# Fitting an antibody Fv to a helical surface of BtrV

A protein surface that mixes hydrocarbon with charge poses two problems at once: a binder must cover the nonpolar side chains closely while leaving charged groups either a partner or access to water. The site on BtrV, a putative anti-sigma factor antagonist from Bordetella bronchiseptica, was of this kind. Its helices and loops placed leucine, isoleucine and phenylalanine beside glutamate, arginine and lysine.

Target sequence: MKLTMDKIDGMLIACLQGVVNSANAEQLEAELAAQVDKGERRVVLDLGRLDYISSAGLRVVLLVAKQLRQVQGELVLCELKPHVREVFEISGFLSIFPVANSREAAAAAFKTALPR

Starting Fv: VH: EVQLVESGGGLVQPGGSLRLSCAASGFTFRSYLMNWVRQAPGKGLEWVGEIENKILFYTTHYAESVKGRFTISRDDSKNSLYLQMNSLKTEDTAVYYCARFGWQDFLLAFLGITDMPWGQGTTVTVSS VL: DIVMTQTPLSLSVTPGQPASISCKSSQSLLLYRNVNMLNWVLQKPGQSPQRLIYEGSNRASGVPDRFSGSGSGTDFTLKISRVEAEDVGVYYCMQTKDLTTFGQGTKLEIK

Here is the predicted structure of the unmutated complex.
Amino acid sequence: MKLTMDKIDGMLIACLQGVVNSANAEQLEAELAAQVDKGERRVVLDLGRLDYISSAGLRVVLLVAKQLRQVQGELVLCELKPHVREVFEISGFLSIFPVANSREAAAAAFKTALPR
Amino acid sequence: EVQLVESGGGLVQPGGSLRLSCAASGFTFRSYLMNWVRQAPGKGLEWVGEIENKILFYTTHYAESVKGRFTISRDDSKNSLYLQMNSLKTEDTAVYYCARFGWQDFLLAFLGITDMPWGQGTTVTVSS
Amino acid sequence: DIVMTQTPLSLSVTPGQPASISCKSSQSLLLYRNVNMLNWVLQKPGQSPQRLIYEGSNRASGVPDRFSGSGSGTDFTLKISRVEAEDVGVYYCMQTKDLTTFGQGTKLEIK
Repeated sequence: MKLTMDKIDGMLIACLQGVVNSANAEQLEAELAAQVDKGERRVVLDLGRLDYISSAGLRVVLLVAKQLRQVQGELVLCELKPHVREVFEISGFLSIFPVANSREAAAAAFKTALPR
Repeated sequence: EVQLVESGGGLVQPGGSLRLSCAASGFTFRSYLMNWVRQAPGKGLEWVGEIENKILFYTTHYAESVKGRFTISRDDSKNSLYLQMNSLKTEDTAVYYCARFGWQDFLLAFLGITDMPWGQGTTVTVSS
Repeated sequence: DIVMTQTPLSLSVTPGQPASISCKSSQSLLLYRNVNMLNWVLQKPGQSPQRLIYEGSNRASGVPDRFSGSGSGTDFTLKISRVEAEDVGVYYCMQTKDLTTFGQGTKLEIK
């Protein structure tokens, strides 16, 4: 698995590539959590290069989303390939997480930053 | 309302076989990892095994005490979970529960759903 | 397998008094940094188990606030601030970090 980061328009774009399984899920969690610790609050997880994700990997996505929620941040998913989209849909993720078609569209998927 | 209803328990001789069923309703059954848990008379709870959803290839795991003898399966079109028990031993005598818990508990917490559904149980007696 | 050890195995309490149950695991139940994969469940007489506490310290929906969970890693505690007659039953700690295992159970009785 390979994770690359880019910052665009106040968003952190985390591009996840390859296979996520129990052997690498802890590393993935640590890398994403470190960005939230550094102050990132608007995180886009780009899944366009993701080939496979196990239940361990799905748990990491939920743990990072929980961390972001605790600091009033948000996680948006984008670039879901059909087979990955089906995994997230059947596993119930699409009822919780905003999904954008592309990184460029992701800004519209975050909620307004106004106070509640 | 989430409901889980076990059936198929009964009296069976050692070495025999039995198939338990669990009918699920009130939630999207096909999305969730499901479990079997048993309780021998006067004893504590013992996890029997689990089965993942279709997308995770229905992967199963078992407690060592039942591995090789018990098989968990599911039919998502019937919202049903099954436990095939072969080569039964007297120590398999227990009430058998199906239950929904696992890694999707984090998902449900985002929706404010934090209860853990269990069925009422079905009794298996292995006795000569 | 992760072994879960509860103490005490039996507890007799006067109504209105506090109760405390300890659970120790053979391995850390922390998933990565800060999520304890520990549940407390209660089985009342003649009933199926019900969740009281998830993630070590959070009350499940509908659970009275007299129940609290604490601890992290390998050592966990369930407390009942003021025991009521409806609290009788067997309490189990239950880990879900690596497969699933239960403690032996703690039977709570009212005297």

Residues were numbered sequentially along each chain, without a standard antibody scheme. All structures and effects came from computation, and none was measured in an experiment. Each trial was made on the best design so far, called the reference, and compared with it.

## Trial 1: Heavy-chain I55V

Heavy-chain I55, in CDR-H2, lay against target E86, V87 and I90. Following I55V, predicted binding was greatly enhanced, and this variant became the reference. Valine kept all three neighbors, while heavy-chain E52 gained a hydrogen bond to target S55, and heavy-chain L56 and W103 reached target L58 and S91, respectively. Removing one carbon may have let the surrounding loops settle closer.

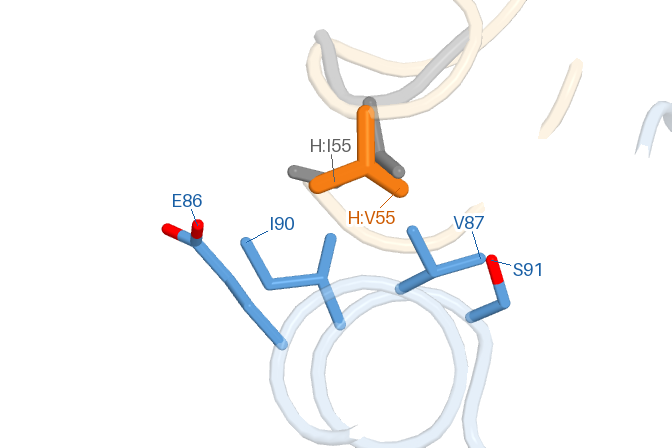
Heavy-chain I55V beside target E86, V87, I90 and S91, with the old side chain gray, the new one orange and target residues blue. In every panel, a dashed line is a polar contact in that particular model; the description keeps to bonds found in a majority of the models.

## Trial 2: Light-chain Y32G

Light-chain Y32, in CDR-L1, spread across target A25, E26, E29, V60 and L63. Once Y32G was introduced, the Fv was predicted to bind neither more tightly nor more weakly, and the reference stood. Glycine only grazed target E29 and L63. Either the broad tyrosine contact contributed little net benefit, or added backbone freedom offset its loss.

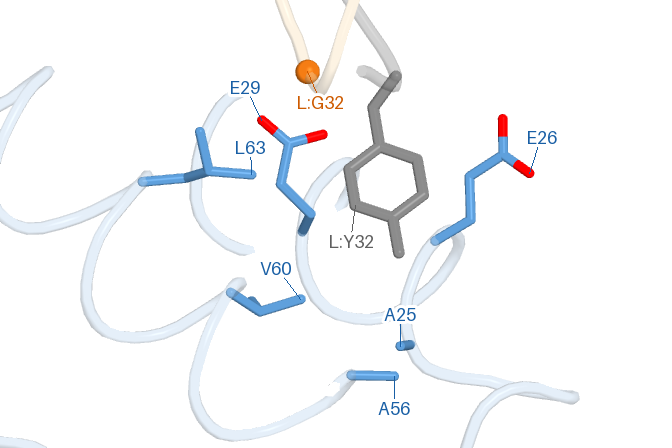
Light-chain Y32G with target A25, E26, E29, V60 and L63.

## Trial 3: Heavy-chain L111V

Heavy-chain L111, in CDR-H3, rested on target I96. The L111V variant's predicted affinity sank below that of the reference. Valine still met target I96, so the local contact did not explain the decline. Elsewhere, heavy-chain K54 gained a salt bridge to target E86, but heavy-chain E52 and L56 lost their contacts at target S54 and S55, perhaps reflecting a less favorable seating.

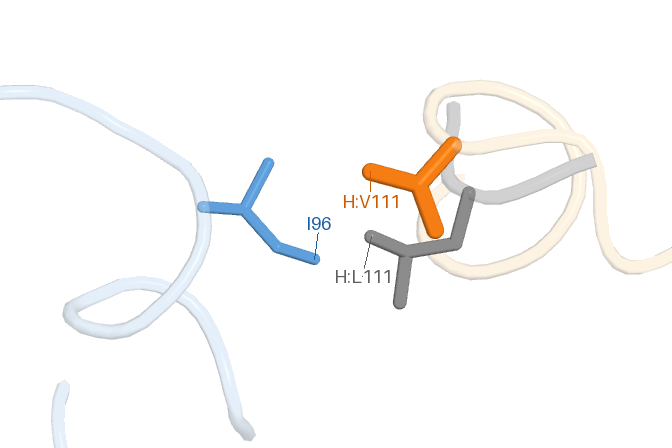
Heavy-chain L111V beside target I96.

## Trial 4: Heavy-chain N53L and light-chain T96S

Heavy-chain N53, in CDR-H2, formed a hydrogen bond with target S91, while light-chain T96, in CDR-L3, brushed target R59. Modeling suggested that, upon N53L and T96S together, the binder retained its affinity, and neither was kept. Leucine lay against target I90 and S91, and serine remained marginal. Nonpolar contact may have compensated for the hydrogen bond, although the paired replacements could not be judged separately.

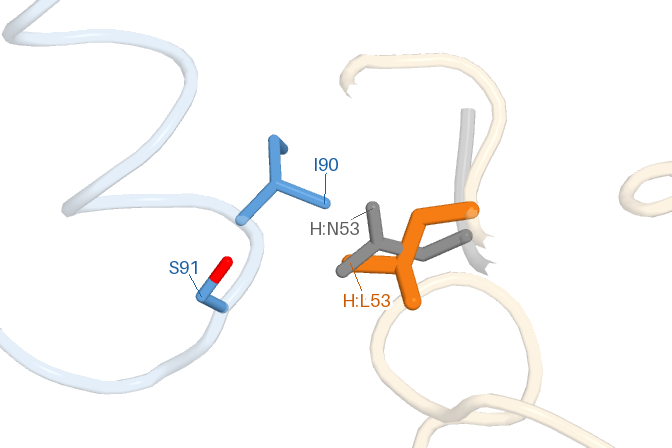
Heavy-chain N53L beside target I90 and S91.

## Trial 5: Heavy-chain W103I

Heavy-chain W103, in CDR-H3, sat among target S55, L58, R59, L62, S91 and F93. Following W103I, computed binding was sharply reduced. Isoleucine reached only target L58, R59 and L62, and the hydrogen bond from heavy-chain E52 to target S55 disappeared. The broad indole probably bridged the helix and the neighboring loop in a way that a compact aliphatic group could not.

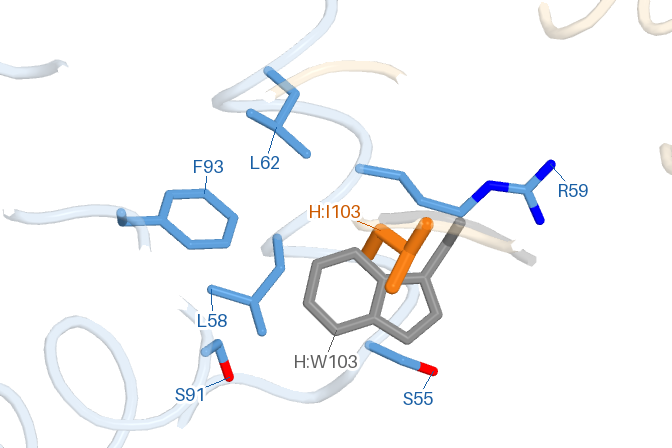
Heavy-chain W103I among target S55, L58, R59, L62, S91 and F93.

## Trial 6: Light-chain Y32V

The light-chain Y32 side chain extended from target A25, E26 and E29 to V60 and L63. Once Y32V was introduced, the modeled Fv became a weaker binder. Valine contacted only target E29 and L63. Because glycine had been tolerated, loss of the ring was an insufficient explanation, and branching next to the backbone may have constrained the loop unfavorably.

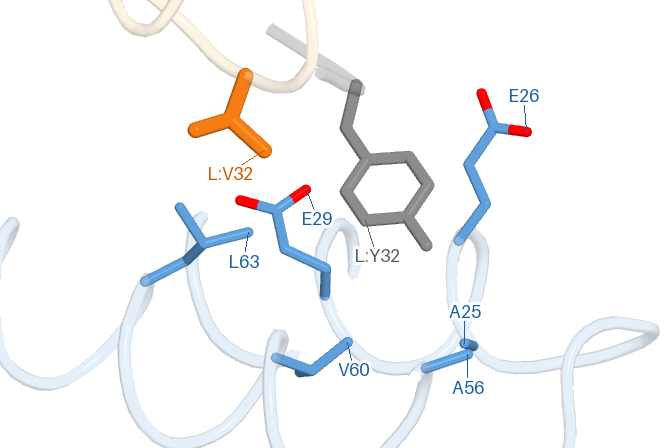
Light-chain Y32V with target A25, E26, E29, V60 and L63.

## Trial 7: Light-chain R33M

In the reference, light-chain R33 of CDR-L1 formed a salt bridge with target E29. The R33M variant's expected affinity fell far below that of the reference. Methionine touched target E29, A33, L63, V64 and Q67, and light-chain Y32 gained hydrogen bonds to target E26 and E29. These additions apparently could not substitute for a positive charge beside an acidic helix.

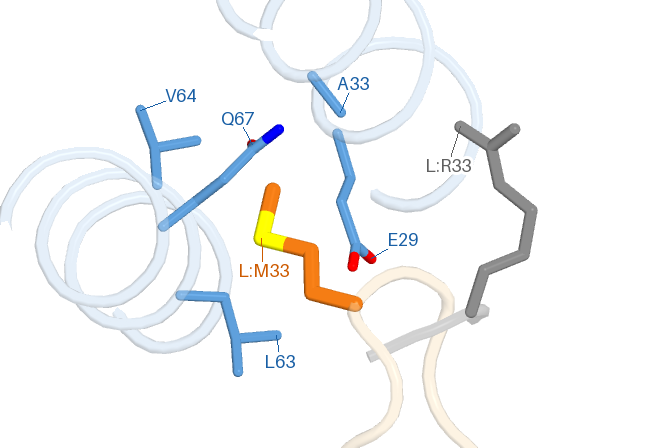
Light-chain R33M near target E29, A33, L63, V64 and Q67, with the old binder superimposed on the new pose.

## Trial 8: Light-chain Y32I

Light-chain Y32 covered a mixed patch that included target E26, E29, V60 and L63. Modeling suggested that, upon Y32I, the binder lost affinity. Like valine, isoleucine kept only target E29 and L63, and the heavy-chain L56 and W103 contacts gained in trial 1 lapsed. This supported the inference that a β-branched residue here disturbed the wider fit.

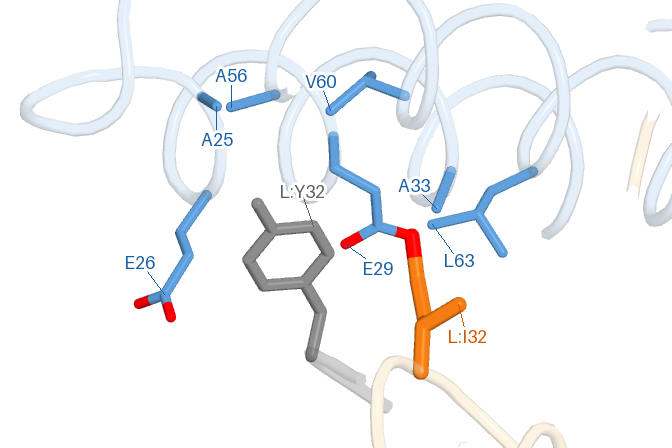
Light-chain Y32I with target A25, E26, E29, A33, V60 and L63.

## Trial 9: Heavy-chain F110W

Heavy-chain F110, in CDR-H3, nestled against target L62, A65, K66, R69 and I96. Following F110W, predicted binding was reduced. Tryptophan reached target L114 but gave up L62, while heavy-chain W103 and L107 lost target L62 and F93, respectively. The larger ring probably eased the loop away from the nonpolar center of the site.

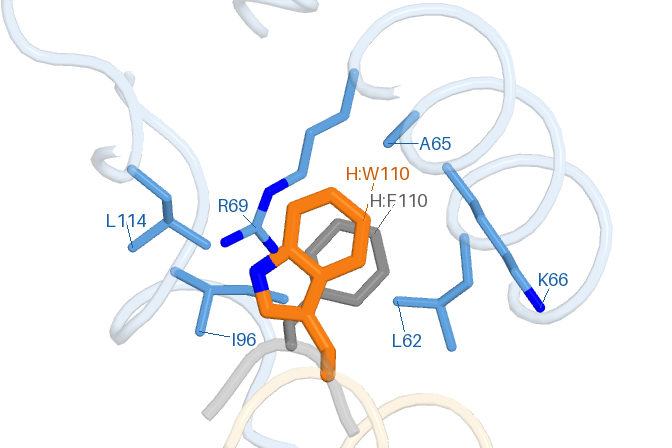
Heavy-chain F110W among target L62, A65, K66, R69, I96 and L114.

## Trial 10: Light-chain N34G

Light-chain N34, in CDR-L1, made a hydrogen bond to target E29. With N34G in place, the modeled Fv became neither a tighter nor a weaker binder, and asparagine stayed. Glycine lost the bond and made only glancing contact with target L63. The bond may have been worth little, as often happens when water can satisfy the same groups.

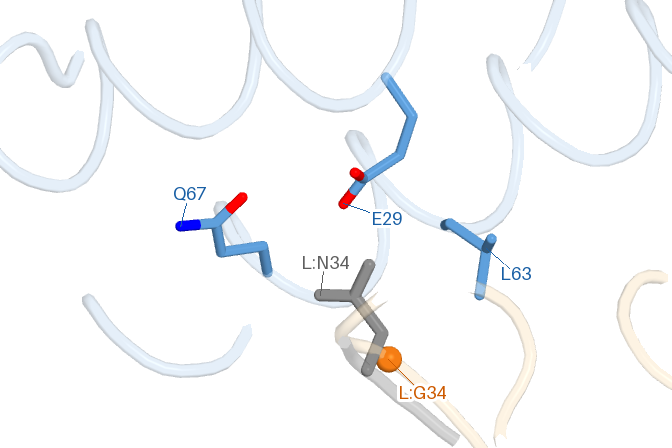
Light-chain N34G near target E29, L63 and Q67.

## Trial 11: Heavy-chain R30Y and N53Y

Heavy-chain R30, in CDR-H1, scarcely reached target I90, and heavy-chain N53 shared a hydrogen bond with target S91. The predicted affinity of the variant carrying R30Y and N53Y stayed about level with the reference, which was retained. Both tyrosines met target I90, and heavy-chain Y53 preserved the hydrogen bond. Heavy-chain L107, however, lost target G92 and F93, so gains and losses may have canceled.

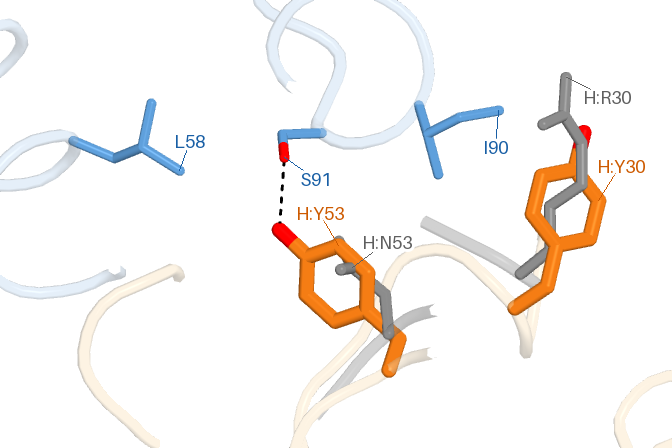
Heavy-chain N53Y and R30Y near target L58, I90 and S91.

## Trial 12: Heavy-chain W103F

Heavy-chain W103 linked target S55, L58, R59 and L62 with S91 and F93. Modeling suggested that, upon W103F, the binder lost a great deal of affinity. Phenylalanine missed target L62 and S91 while keeping the others. Since isoleucine had also fared badly, neither hydrophobicity nor aromaticity seemed sufficient without the size and shape of the indole.

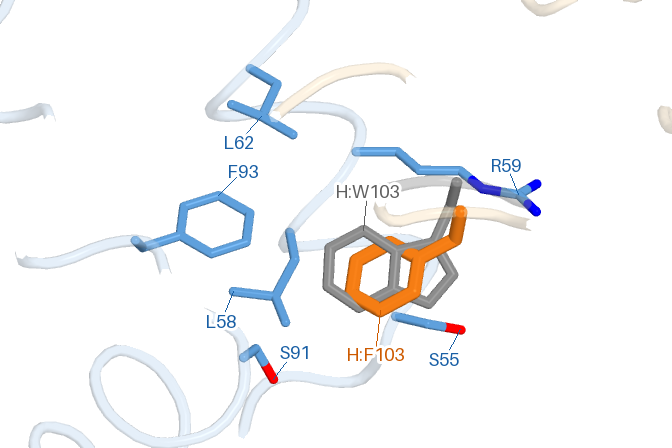
Heavy-chain W103F among target S55, L58, R59, L62, S91 and F93.

## Trial 13: Light-chain Y32D

The neighbors of light-chain Y32 included target E26, E29 and L63. Once Y32D was introduced, the Fv became a weaker binder in the prediction. Aspartate touched target E29 and L63, bringing two carboxylates close together. Repulsion probably imposed a cost that tyrosine and glycine avoided, distinct from the shape problem proposed for valine and isoleucine.

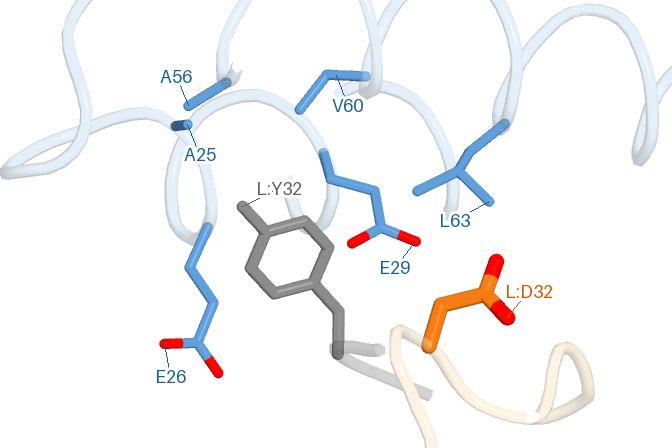
Light-chain Y32D with target A25, E26, E29, V60 and L63.

## Trial 14: Heavy-chain L56H and L111Q

Heavy-chain L56, in CDR-H2, lay along target S54, S55 and L58, while heavy-chain L111 met target I96. With L56H and L111Q, the variant's predicted affinity rose slightly above that of the reference, and both replacements were carried forward. Histidine lost target L58, kept both serines and formed a hydrogen bond to the target S55 backbone. Glutamine still touched target I96, and heavy-chain F110 gained target F97. Either region could have supplied the small benefit.

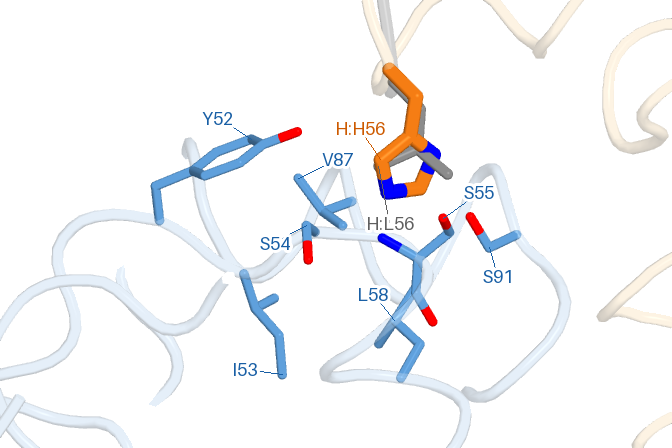
Heavy-chain L56H near target Y52, S54, S55, L58 and V87.

## Trial 15: Light-chain Y32G

In the new reference, light-chain Y32 still covered target A25, E26, E29, V60 and L63. Modeling suggested that, upon Y32G, the binder retained its affinity, and tyrosine was kept. Glycine again only skimmed target E29 and L63. Other contacts rearranged, including a new hydrogen bond from the light-chain K97 backbone to target R59, suggesting that the interface could adjust to the missing ring.

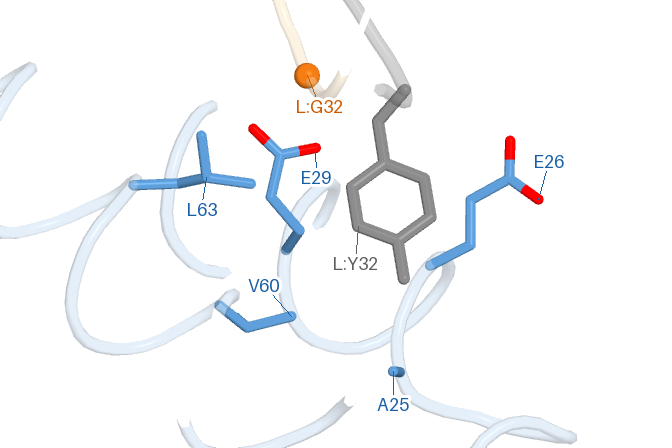
Light-chain Y32G beside target A25, E26, E29, V60 and L63.

## Trial 16: Heavy-chain S31Y and light-chain V35L

Heavy-chain S31, in CDR-H1, made a hydrogen bond to the target I90 backbone, and light-chain V35, in CDR-L1, touched target L63. Following S31Y and V35L, computed binding was reduced. Tyrosine lay across target E89, I90 and G92 without that bond, while leucine kept target L63. Heavy-chain E52 and N53 also lost their hydrogen bonds. Added bulk may have displaced these polar contacts, but neither replacement could be blamed alone.

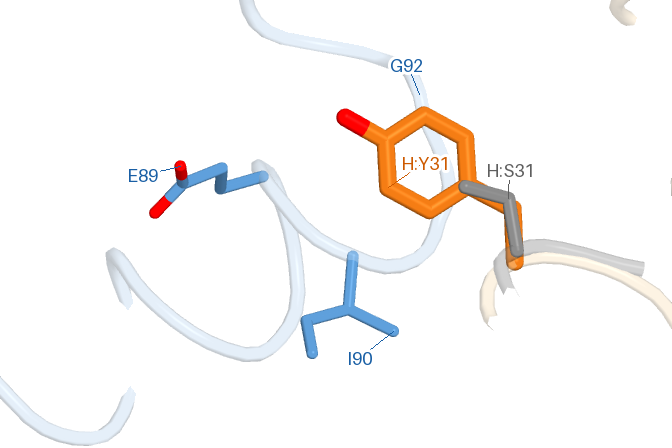
Heavy-chain S31Y beside target E89, I90 and G92.

## Trial 17: Light-chain N34Y

Light-chain N34 still had target E29 as its hydrogen-bond partner. Once N34Y was introduced, the Fv was expected to bind about as tightly as before, and the reference stood. Tyrosine formed hydrogen bonds with target E29 and Q67 and touched L63, but heavy-chain H56 lost its bond to target S55. Together with the glycine result, this suggested a permissive position where extra contacts brought little.

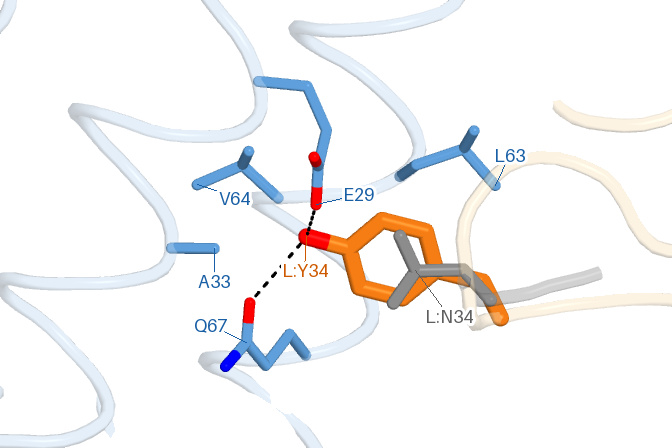
Light-chain N34Y near target E29, A33, L63, V64 and Q67.

## Trial 18: Heavy-chain N53Q

The amide of heavy-chain N53 formed a hydrogen bond with target S91. The N53Q variant's modeled affinity dropped below that of the reference. Glutamine hardly touched that serine, and heavy-chain F106 lost target R59 and L62. The longer amide apparently supplied neither the bond made by asparagine nor the packing offered by leucine and tyrosine in the paired trials.

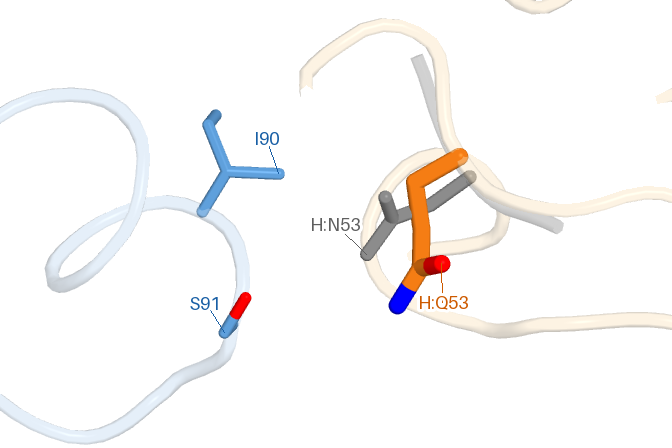
Heavy-chain N53Q beside target I90 and S91.

## Trial 19: Heavy-chain H56F

Heavy-chain H56 rested against target S54 and S55, with a hydrogen bond to the latter's backbone. Modeling suggested that, upon H56F, the binder gained a little affinity, and the variant became the reference. Phenylalanine kept both serines and reached target L58 and V87. This wider nonpolar contact probably outweighed the loss of the hydrogen bonds from heavy-chain H56 and E52 to target S55.

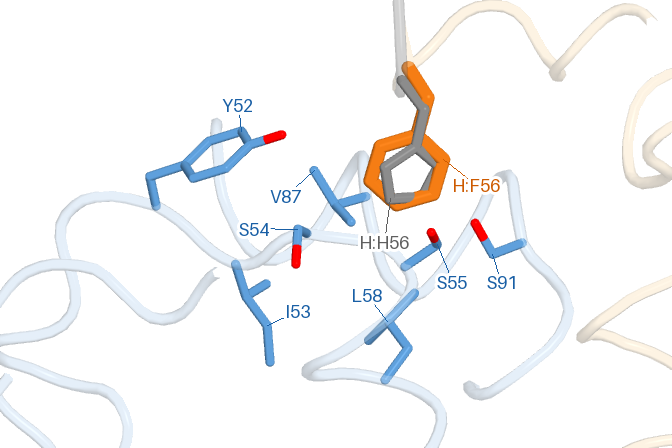
Heavy-chain H56F near target Y52, S54, S55, L58 and V87.

## Heavy-chain I55V, L56F and L111Q together

The best design overall carried these three heavy-chain replacements and an unchanged light chain. It ranked far above the start in predicted binding, and its interface was modeled with confidence.

Final Fv: VH: EVQLVESGGGLVQPGGSLRLSCAASGFTFRSYLMNWVRQAPGKGLEWVGEIENKVFFYTTHYAESVKGRFTISRDDSKNSLYLQMNSLKTEDTAVYYCARFGWQDFLLAFQGITDMPWGQGTTVTVSS VL: DIVMTQTPLSLSVTPGQPASISCKSSQSLLLYRNVNMLNWVLQKPGQSPQRLIYEGSNRASGVPDRFSGSGSGTDFTLKISRVEAEDVGVYYCMQTKDLTTFGQGTKLEIK

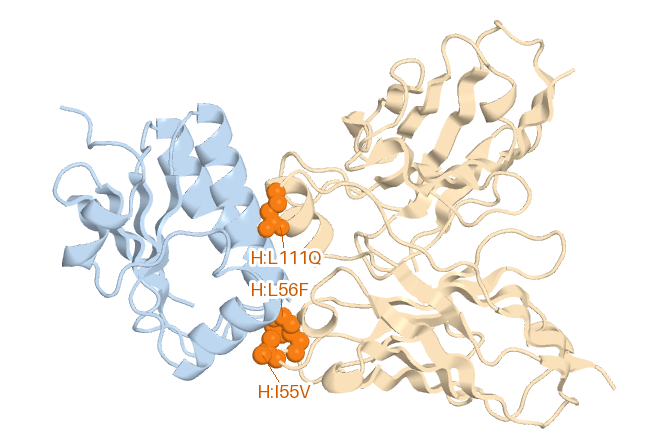
The whole final complex, with the target pale blue, the binder pale orange and the side chains that differ from the start as orange spheres.

The predictions favored a hydrophobic CDR-H3 over target L58, L62, F93 and I96, with tryptophan at heavy-chain 103 and phenylalanine at heavy-chain 110. In CDR-H2 they favored a compact valine at position 55 against target V87 and I90 and, more modestly, phenylalanine at position 56. Beside target E29 and D37, they strongly preferred the positive arginine to methionine at light-chain 33. Short polar residues at heavy-chain 31 and 53 supplied hydrogen bonds to target I90 and S91. Heavy-chain F106 and L107, and the salt bridge from light-chain E55 to target K66, also belonged to the interface but were never varied.

Light-chain 34 tolerated both glycine and tyrosine, as did light-chain 32, where β-branched and acidic side chains were disfavored. The predictions also weighed against glutamine at heavy-chain 53, tryptophan at heavy-chain 110, valine at heavy-chain 111, and the pairing of heavy-chain S31Y with light-chain V35L. The largest predicted losses came from shrinking heavy-chain W103 and from replacing light-chain R33 with an uncharged side chain.